Client: The target is a DUF551 domain-containing protein from Alcaligenes.

Target sequence: MSDIMLNAVIQMPYEMAMKDELSRRQFYERANQALNERNAKAAEIERLRQPWISVAECLPEPGLTVFVYSPPQPDDWPDSVRIGFDAVDPEDGESWINHNAHYEHYCCVAKGDTPMTGPSQKAPYTHWMPVPAIPAALSGESK

Starting minibinder sequence: MSEEEVEDIRRRAVRLMRMQMRGEPLSEEEWLEFISVMMEMHPVIRDNPDFFERLLEELEEDL

Consultant: Every structure and every effect on binding discussed here is a computed prediction, not a measurement.

Client: What does Glu60Ala do in the binder's third helix?

Consultant: It is predicted to be harmless, with no real gain, so the starting design remains the template, the best design so far. Glu60 lies against the target's Arg49 and Gln50, while alanine reaches only Arg49. Neither the charge nor the Gln50 contact seems essential.

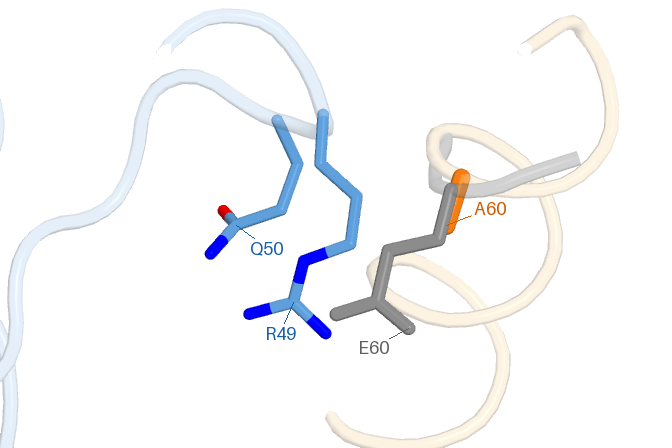
Glu60Ala beside target Arg49 and Gln50, with the old side chain gray, the new one orange and target residues blue. In every panel, a dashed line is a polar contact in that particular model; the text follows the consensus of the predictions, so the two can differ.

Client: What about Gln20Asn, Ile45Glu and Leu59Lys together?

Consultant: Predicted affinity is far lower, and the mutant cannot be placed reliably on the target. In the template, Gln20 hydrogen-bonds to the backbone of target Pro130, Ile45 nestles among target Tyr69, Pro72, Arg82 and Ile83, and Leu59 meets target Gln50. A shorter amide may miss its partner, and a charge may sit badly in Ile45's largely nonpolar niche, but these effects cannot be separated.

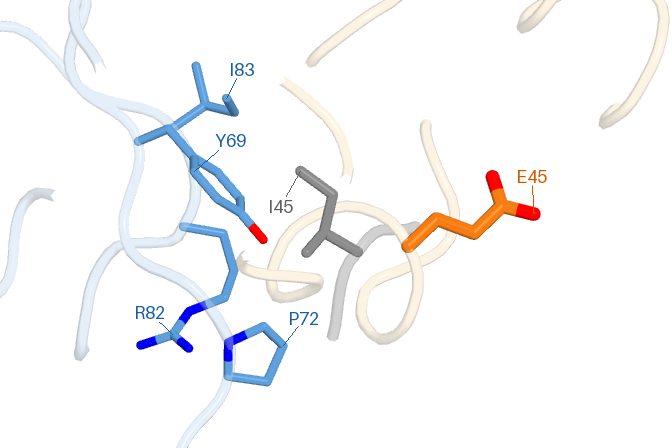
Ile45Glu, overlaid on the template's pose, with target Tyr69, Pro72, Arg82 and Ile83.

Client: How does Leu56Phe fare in the third helix?

Consultant: It is a large predicted loss. Phenylalanine touches the target's Gln50 and Trp52 just as leucine does, but binder Phe52 loses contact with target His127. The rigid ring may crowd its neighbors, though so modest a change in contacts hardly explains the size of the loss.

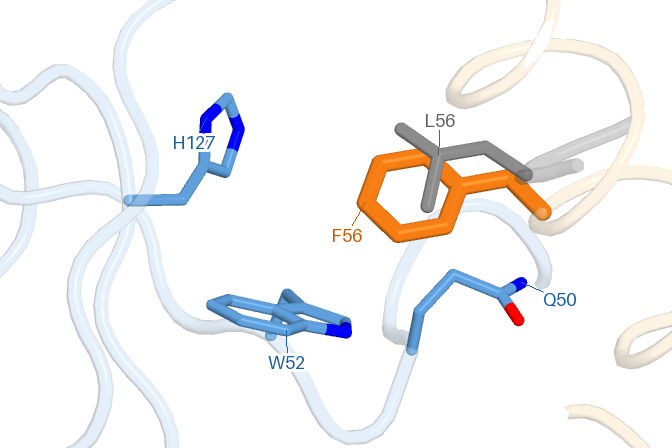
Leu56Phe with target Gln50, Trp52 and His127.

Client: And Arg46Glu, in the second helix?

Consultant: That is predicted to improve binding, and the mutant becomes the template. The binder's arginine only grazes target Arg82, which has the same charge. Glutamate rests against Arg82 and forms a salt bridge with it, so the gain plausibly comes from turning repulsion into attraction.

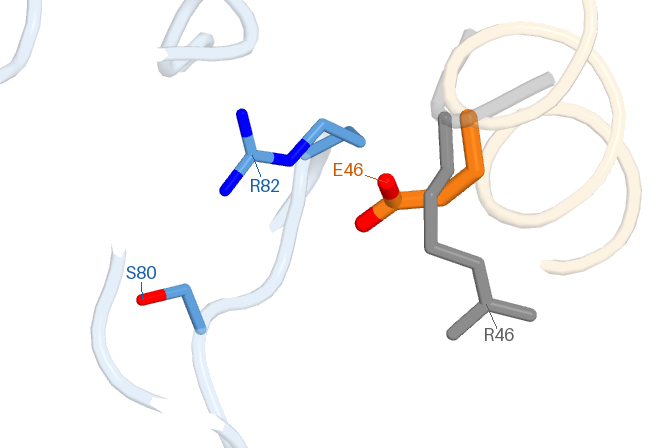
Arg46Glu with target Ser80 and Arg82.

Client: What happens with Phe34His on that helix?

Consultant: Predicted affinity is about the same, and the template keeps Phe34. Its ring lies against target Phe67, Met129 and Pro132. Histidine retains Phe67 and Pro132, while binder Met17 picks up the contact with Met129, which may compensate for the smaller, more polar ring.

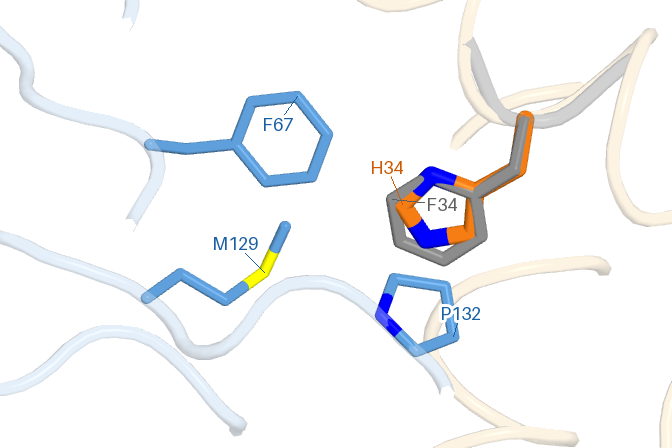
Phe34His with target Phe67, Met129 and Pro132.

Client: Suppose the mutations are Glu28Asp, Phe34Lys and Pro49Met.

Consultant: That makes a far poorer predicted binder, with no dependable bound arrangement. In the template, Glu28 meets target Ala137 and Leu138, and the loop residue Pro49 brushes target Tyr69 and Pro72. Lysine at 34 would bring a charge to the nonpolar patch that accepts either phenylalanine or histidine. It is a reasonable suspect, but the other mutations may contribute.

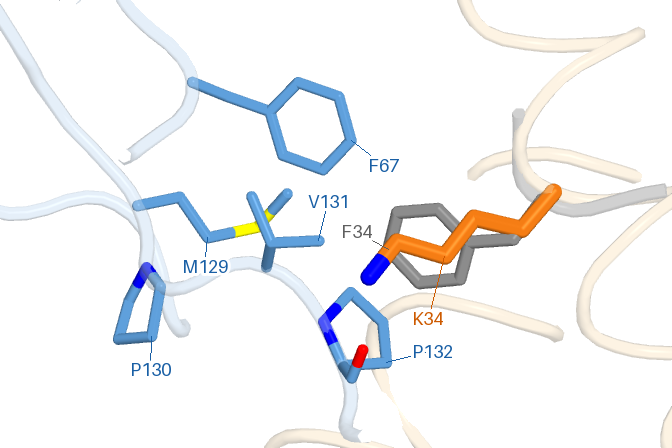
Phe34Lys, overlaid on the template's pose, with target Phe67, Met129 and Pro132.

Client: What comes of Met21Phe, Leu56Asn and Leu63Ser?

Consultant: The combination is predicted to be very harmful, and the mutant's position is uncertain. Met21, in the binder's first helix, lies along target Leu48 through Pro51, and Leu56 touches target Gln50, Trp52 and His127. The binder's terminal Leu63 has no steady partner. A stiff ring may follow that stretch less well than flexible methionine, and asparagine would offer Trp52 less nonpolar surface, but neither effect is isolated.

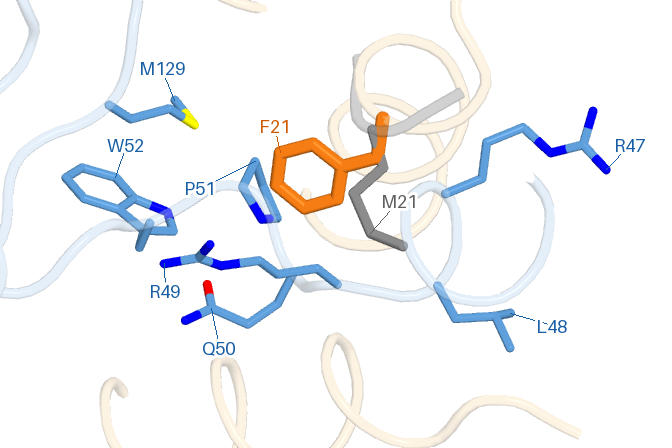
Met21Phe, overlaid on the template's pose, with target Leu48, Arg49, Gln50 and Pro51.

Client: How about Ser27Trp, Met41Tyr and Pro49Trp?

Consultant: They are predicted to impair binding severely, leaving no trustworthy picture of the complex. The binder's loop residues Ser27 and Pro49 only skim the target, the former at Pro135 and the latter at Tyr69 and Pro72, while Met41 leans on target Ile83. There may be too little room for a bulky aromatic at one or more of these sites, or losing the proline may reshape its loop.

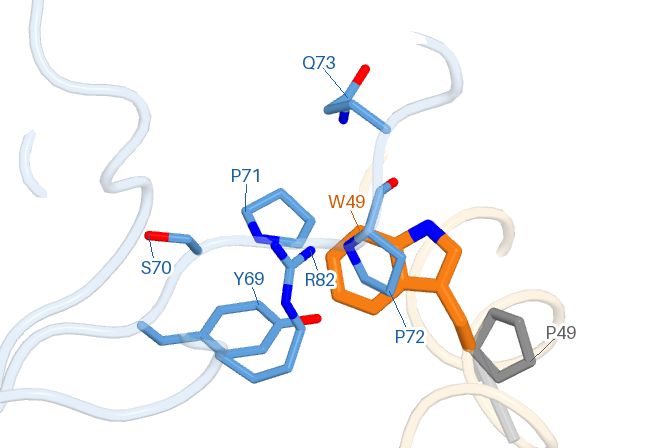
Pro49Trp, overlaid on the template's pose, with target Tyr69, Pro72 and Arg82.

Client: What do Met39Gln, Ile45Asp and Leu63Phe give?

Consultant: A large predicted loss, with new contacts too uncertain to describe. Binder Met39 has only glancing contact with target Ile83 and Phe85, and binder Leu63 has no consistent contact. Ile45 is far more engaged, so placing a carboxylate in its niche by target Tyr69 and Ile83 is the likeliest cause. That echoes the mutant carrying Ile45Glu, although both include other mutations.

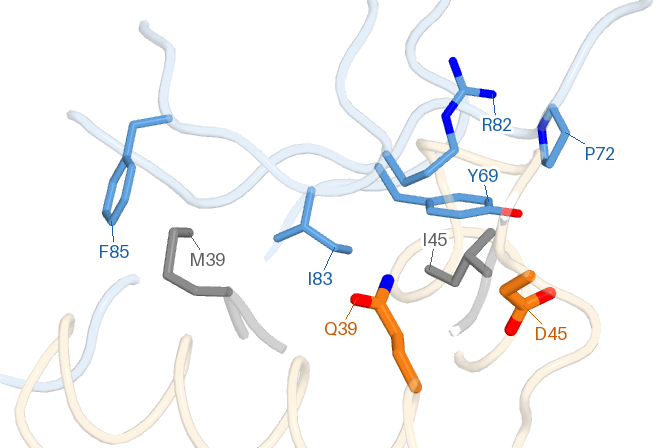
Ile45Asp and Met39Gln, overlaid on the template's pose, with target Tyr69, Pro72, Arg82, Ile83 and Phe85.

Client: And Pro43Val, Leu56Lys and Asp62Gly?

Consultant: Predicted affinity is higher, and all three join Glu46 in the template. Lys56 keeps leucine's contact with target Gln50, gives up Trp52 and hydrogen-bonds to His127. Binder positions 43 and 62 make no steady target contact before or after. Binder His42, however, now touches target Ile83 and hydrogen-bonds to its backbone. Removing the adjacent proline may let the second helix settle differently, but no single mutation can take the credit.

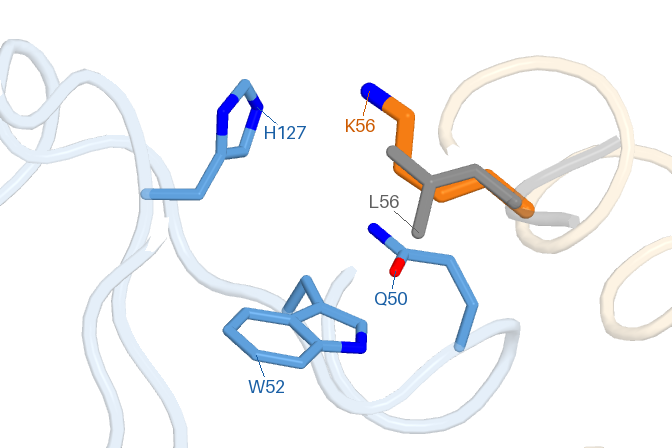
Leu56Lys with target Gln50, Trp52 and His127.

Client: What if Lys56Leu alone restores the leucine?

Consultant: The reversal is predicted to be harmless but no better, so Lys56 stays. Leucine trades the hydrogen bond to target His127 for contact with Trp52 and keeps Gln50, while binder Leu63 loses a contact that this template makes with target Arg49. The tie suggests that the preceding gain owes more to Pro43Val, Asp62Gly or both than to the lysine.

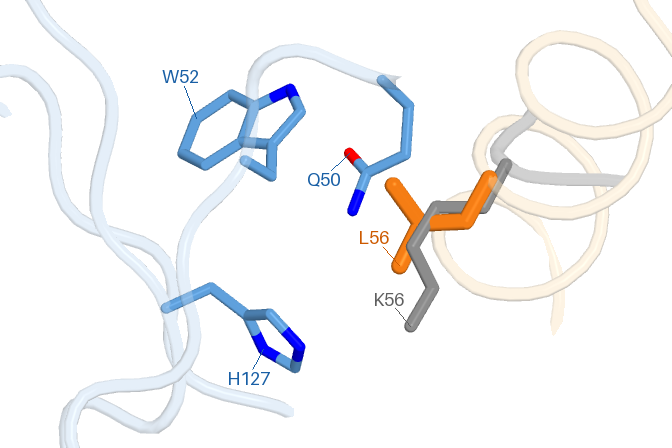
Lys56Leu with target Gln50, Trp52 and His127.

Client: How does Gln20Met do in the first helix?

Consultant: This mutant is a far poorer predicted binder and has no reliable placement. Gln20 rests against target Pro132 and hydrogen-bonds to the backbone of Pro130. Methionine has similar reach but cannot donate that bond, which suggests that the amide helps hold the binder against this target loop.

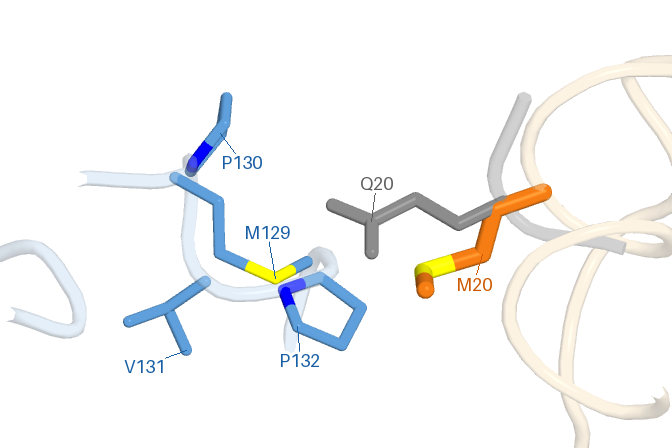
Gln20Met, overlaid on the template's pose, with target Met129 through Pro132.

Client: What about Met38Asp, in the second helix?

Consultant: Predicted affinity is much lower, and no convincing complex emerges. Met38 sits amid the target's Trp52, Phe67, Ile83 and Met129. Short, charged aspartate would probably leave that hydrophobic space unfilled and shed water with no opposite charge to compensate.

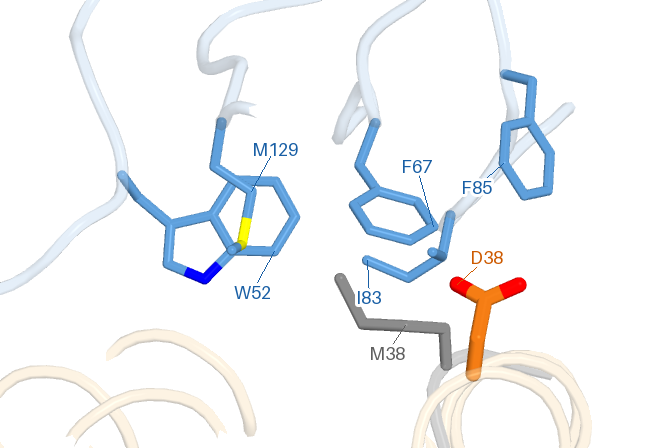
Met38Asp, overlaid on the template's pose, with target Trp52, Phe67, Ile83 and Met129.

Client: What follows from Trp31Glu, His42Leu and Lys56Glu?

Consultant: Together they are predicted to be very harmful, and the binding geometry is unresolved. Binder Trp31 hydrogen-bonds to the backbone of target Pro132 and Ala133 and lies against Pro132, Ile134, Pro135 and Leu138. Glutamate can replace neither its ring nor its donor group. Leucine cannot reproduce histidine's side-chain hydrogen bonding, and reversing the charge at 56 may disturb the bond to target His127. Any of these could matter.

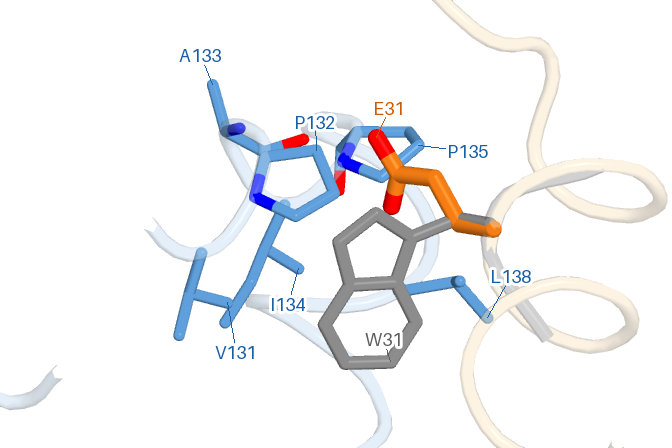
Trp31Glu, overlaid on the template's pose, with target Pro132 through Pro135 and Leu138.

Client: How do Phe34Met, Phe52Val and Leu55Arg fare?

Consultant: They bring a large predicted loss, with no clear way of sitting on the target. The binder gives up both the Phe34 ring and the Phe52 ring, which meets target Trp52, Tyr69 and His127. Valine is probably too small to span those aromatics, and arginine adds a charge where Leu55 grazes target Trp52. Each mutation's share is unknown.

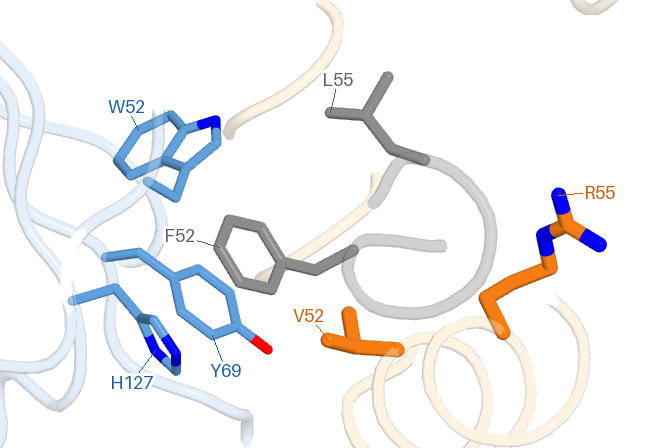
Phe52Val and Leu55Arg, overlaid on the template's pose, with target Trp52, Tyr69 and His127.

Client: What does Glu60Asn do?

Consultant: It leaves predicted affinity essentially unchanged, and the template keeps Glu60. Glutamate touches target Arg49 and Gln50, whereas asparagine keeps Gln50 and hydrogen-bonds to Arg49 through its own backbone. Binder Leu63 loses its contact with Arg49. As with alanine, the negative charge appears dispensable.

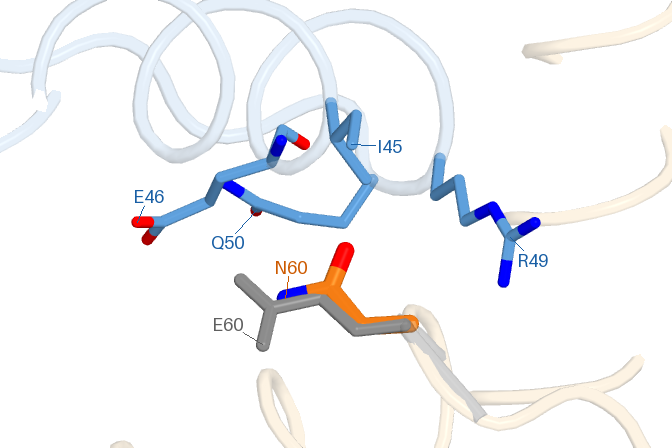
Glu60Asn with target Arg49 and Gln50.

Client: And Glu28Phe, His42Ile and Leu55Met?

Consultant: These are predicted to impair binding greatly, and the new contacts cannot be trusted. Binder His42 lies along target Val81, Arg82 and Ile83, hydrogen-bonding to the backbone of the latter two, and nonpolar isoleucine would probably forfeit those bonds. Still, a ring replacing Glu28 beside target Ala137 and Leu138, or methionine replacing Leu55 near target Trp52, could share the blame.

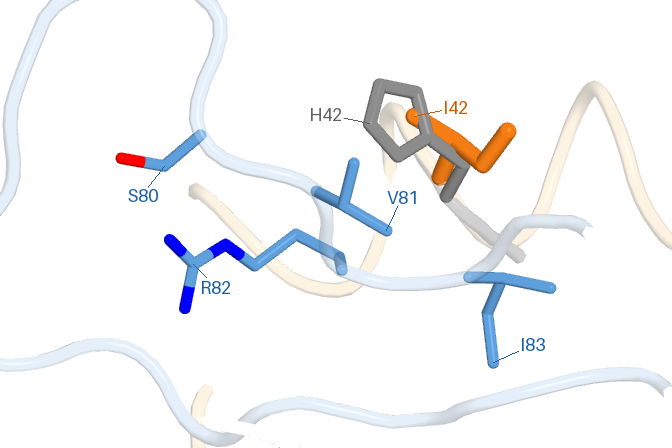
His42Ile, overlaid on the template's pose, with target Ser80 through Ile83.

Client: Which design is best overall?

Consultant: The template carrying Pro43Val, Arg46Glu, Leu56Lys and Asp62Gly. It is a far better predicted binder than the starting design, and its interface is modelled with confidence.

Final sequence: MSEEEVEDIRRRAVRLMRMQMRGEPLSEEEWLEFISVMMEMHVVIEDNPDFFERLKEELEEGL

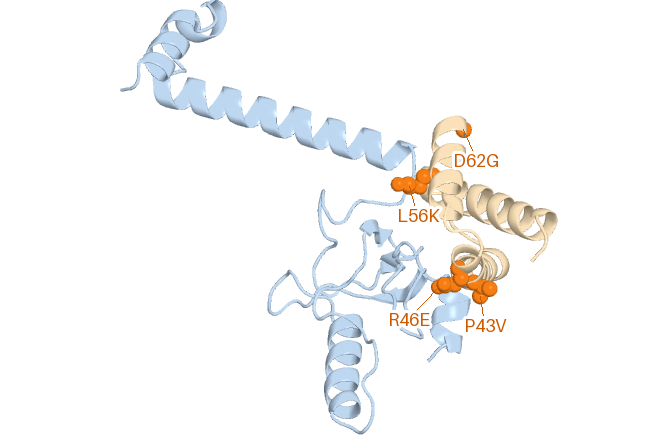
The final complex, with the target pale blue, the binder pale orange and side chains that differ from the start as orange spheres.

Client: So what does this target want from a binder?

Consultant: The predictions favor a hydrophobic center with hydrogen bonds to the backbone of the target's loops. Single mutations support a long nonpolar side chain like Met38 among target Trp52, Phe67, Ile83 and Met129, a donor like Gln20 for target Pro130, and an acid at 46 facing target Arg82.

Contacts and combined mutations argue, less directly, for keeping the binder's Trp31 and His42, which pair close contact with hydrogen bonding, along with nonpolar Ile45 and aromatic Phe52. Val43 and Gly62 appear useful, singly or together, despite lacking steady target contacts.

There is latitude elsewhere on the binder: 34 accepts phenylalanine or histidine, 56 leucine or lysine, and 60 glutamate, alanine or asparagine. The predictions disfavor charges in the hydrophobic center, nonpolar replacements for the residues that bond to the target's backbone, phenylalanine at 56 and, more tentatively, bulky aromatics added around the rim.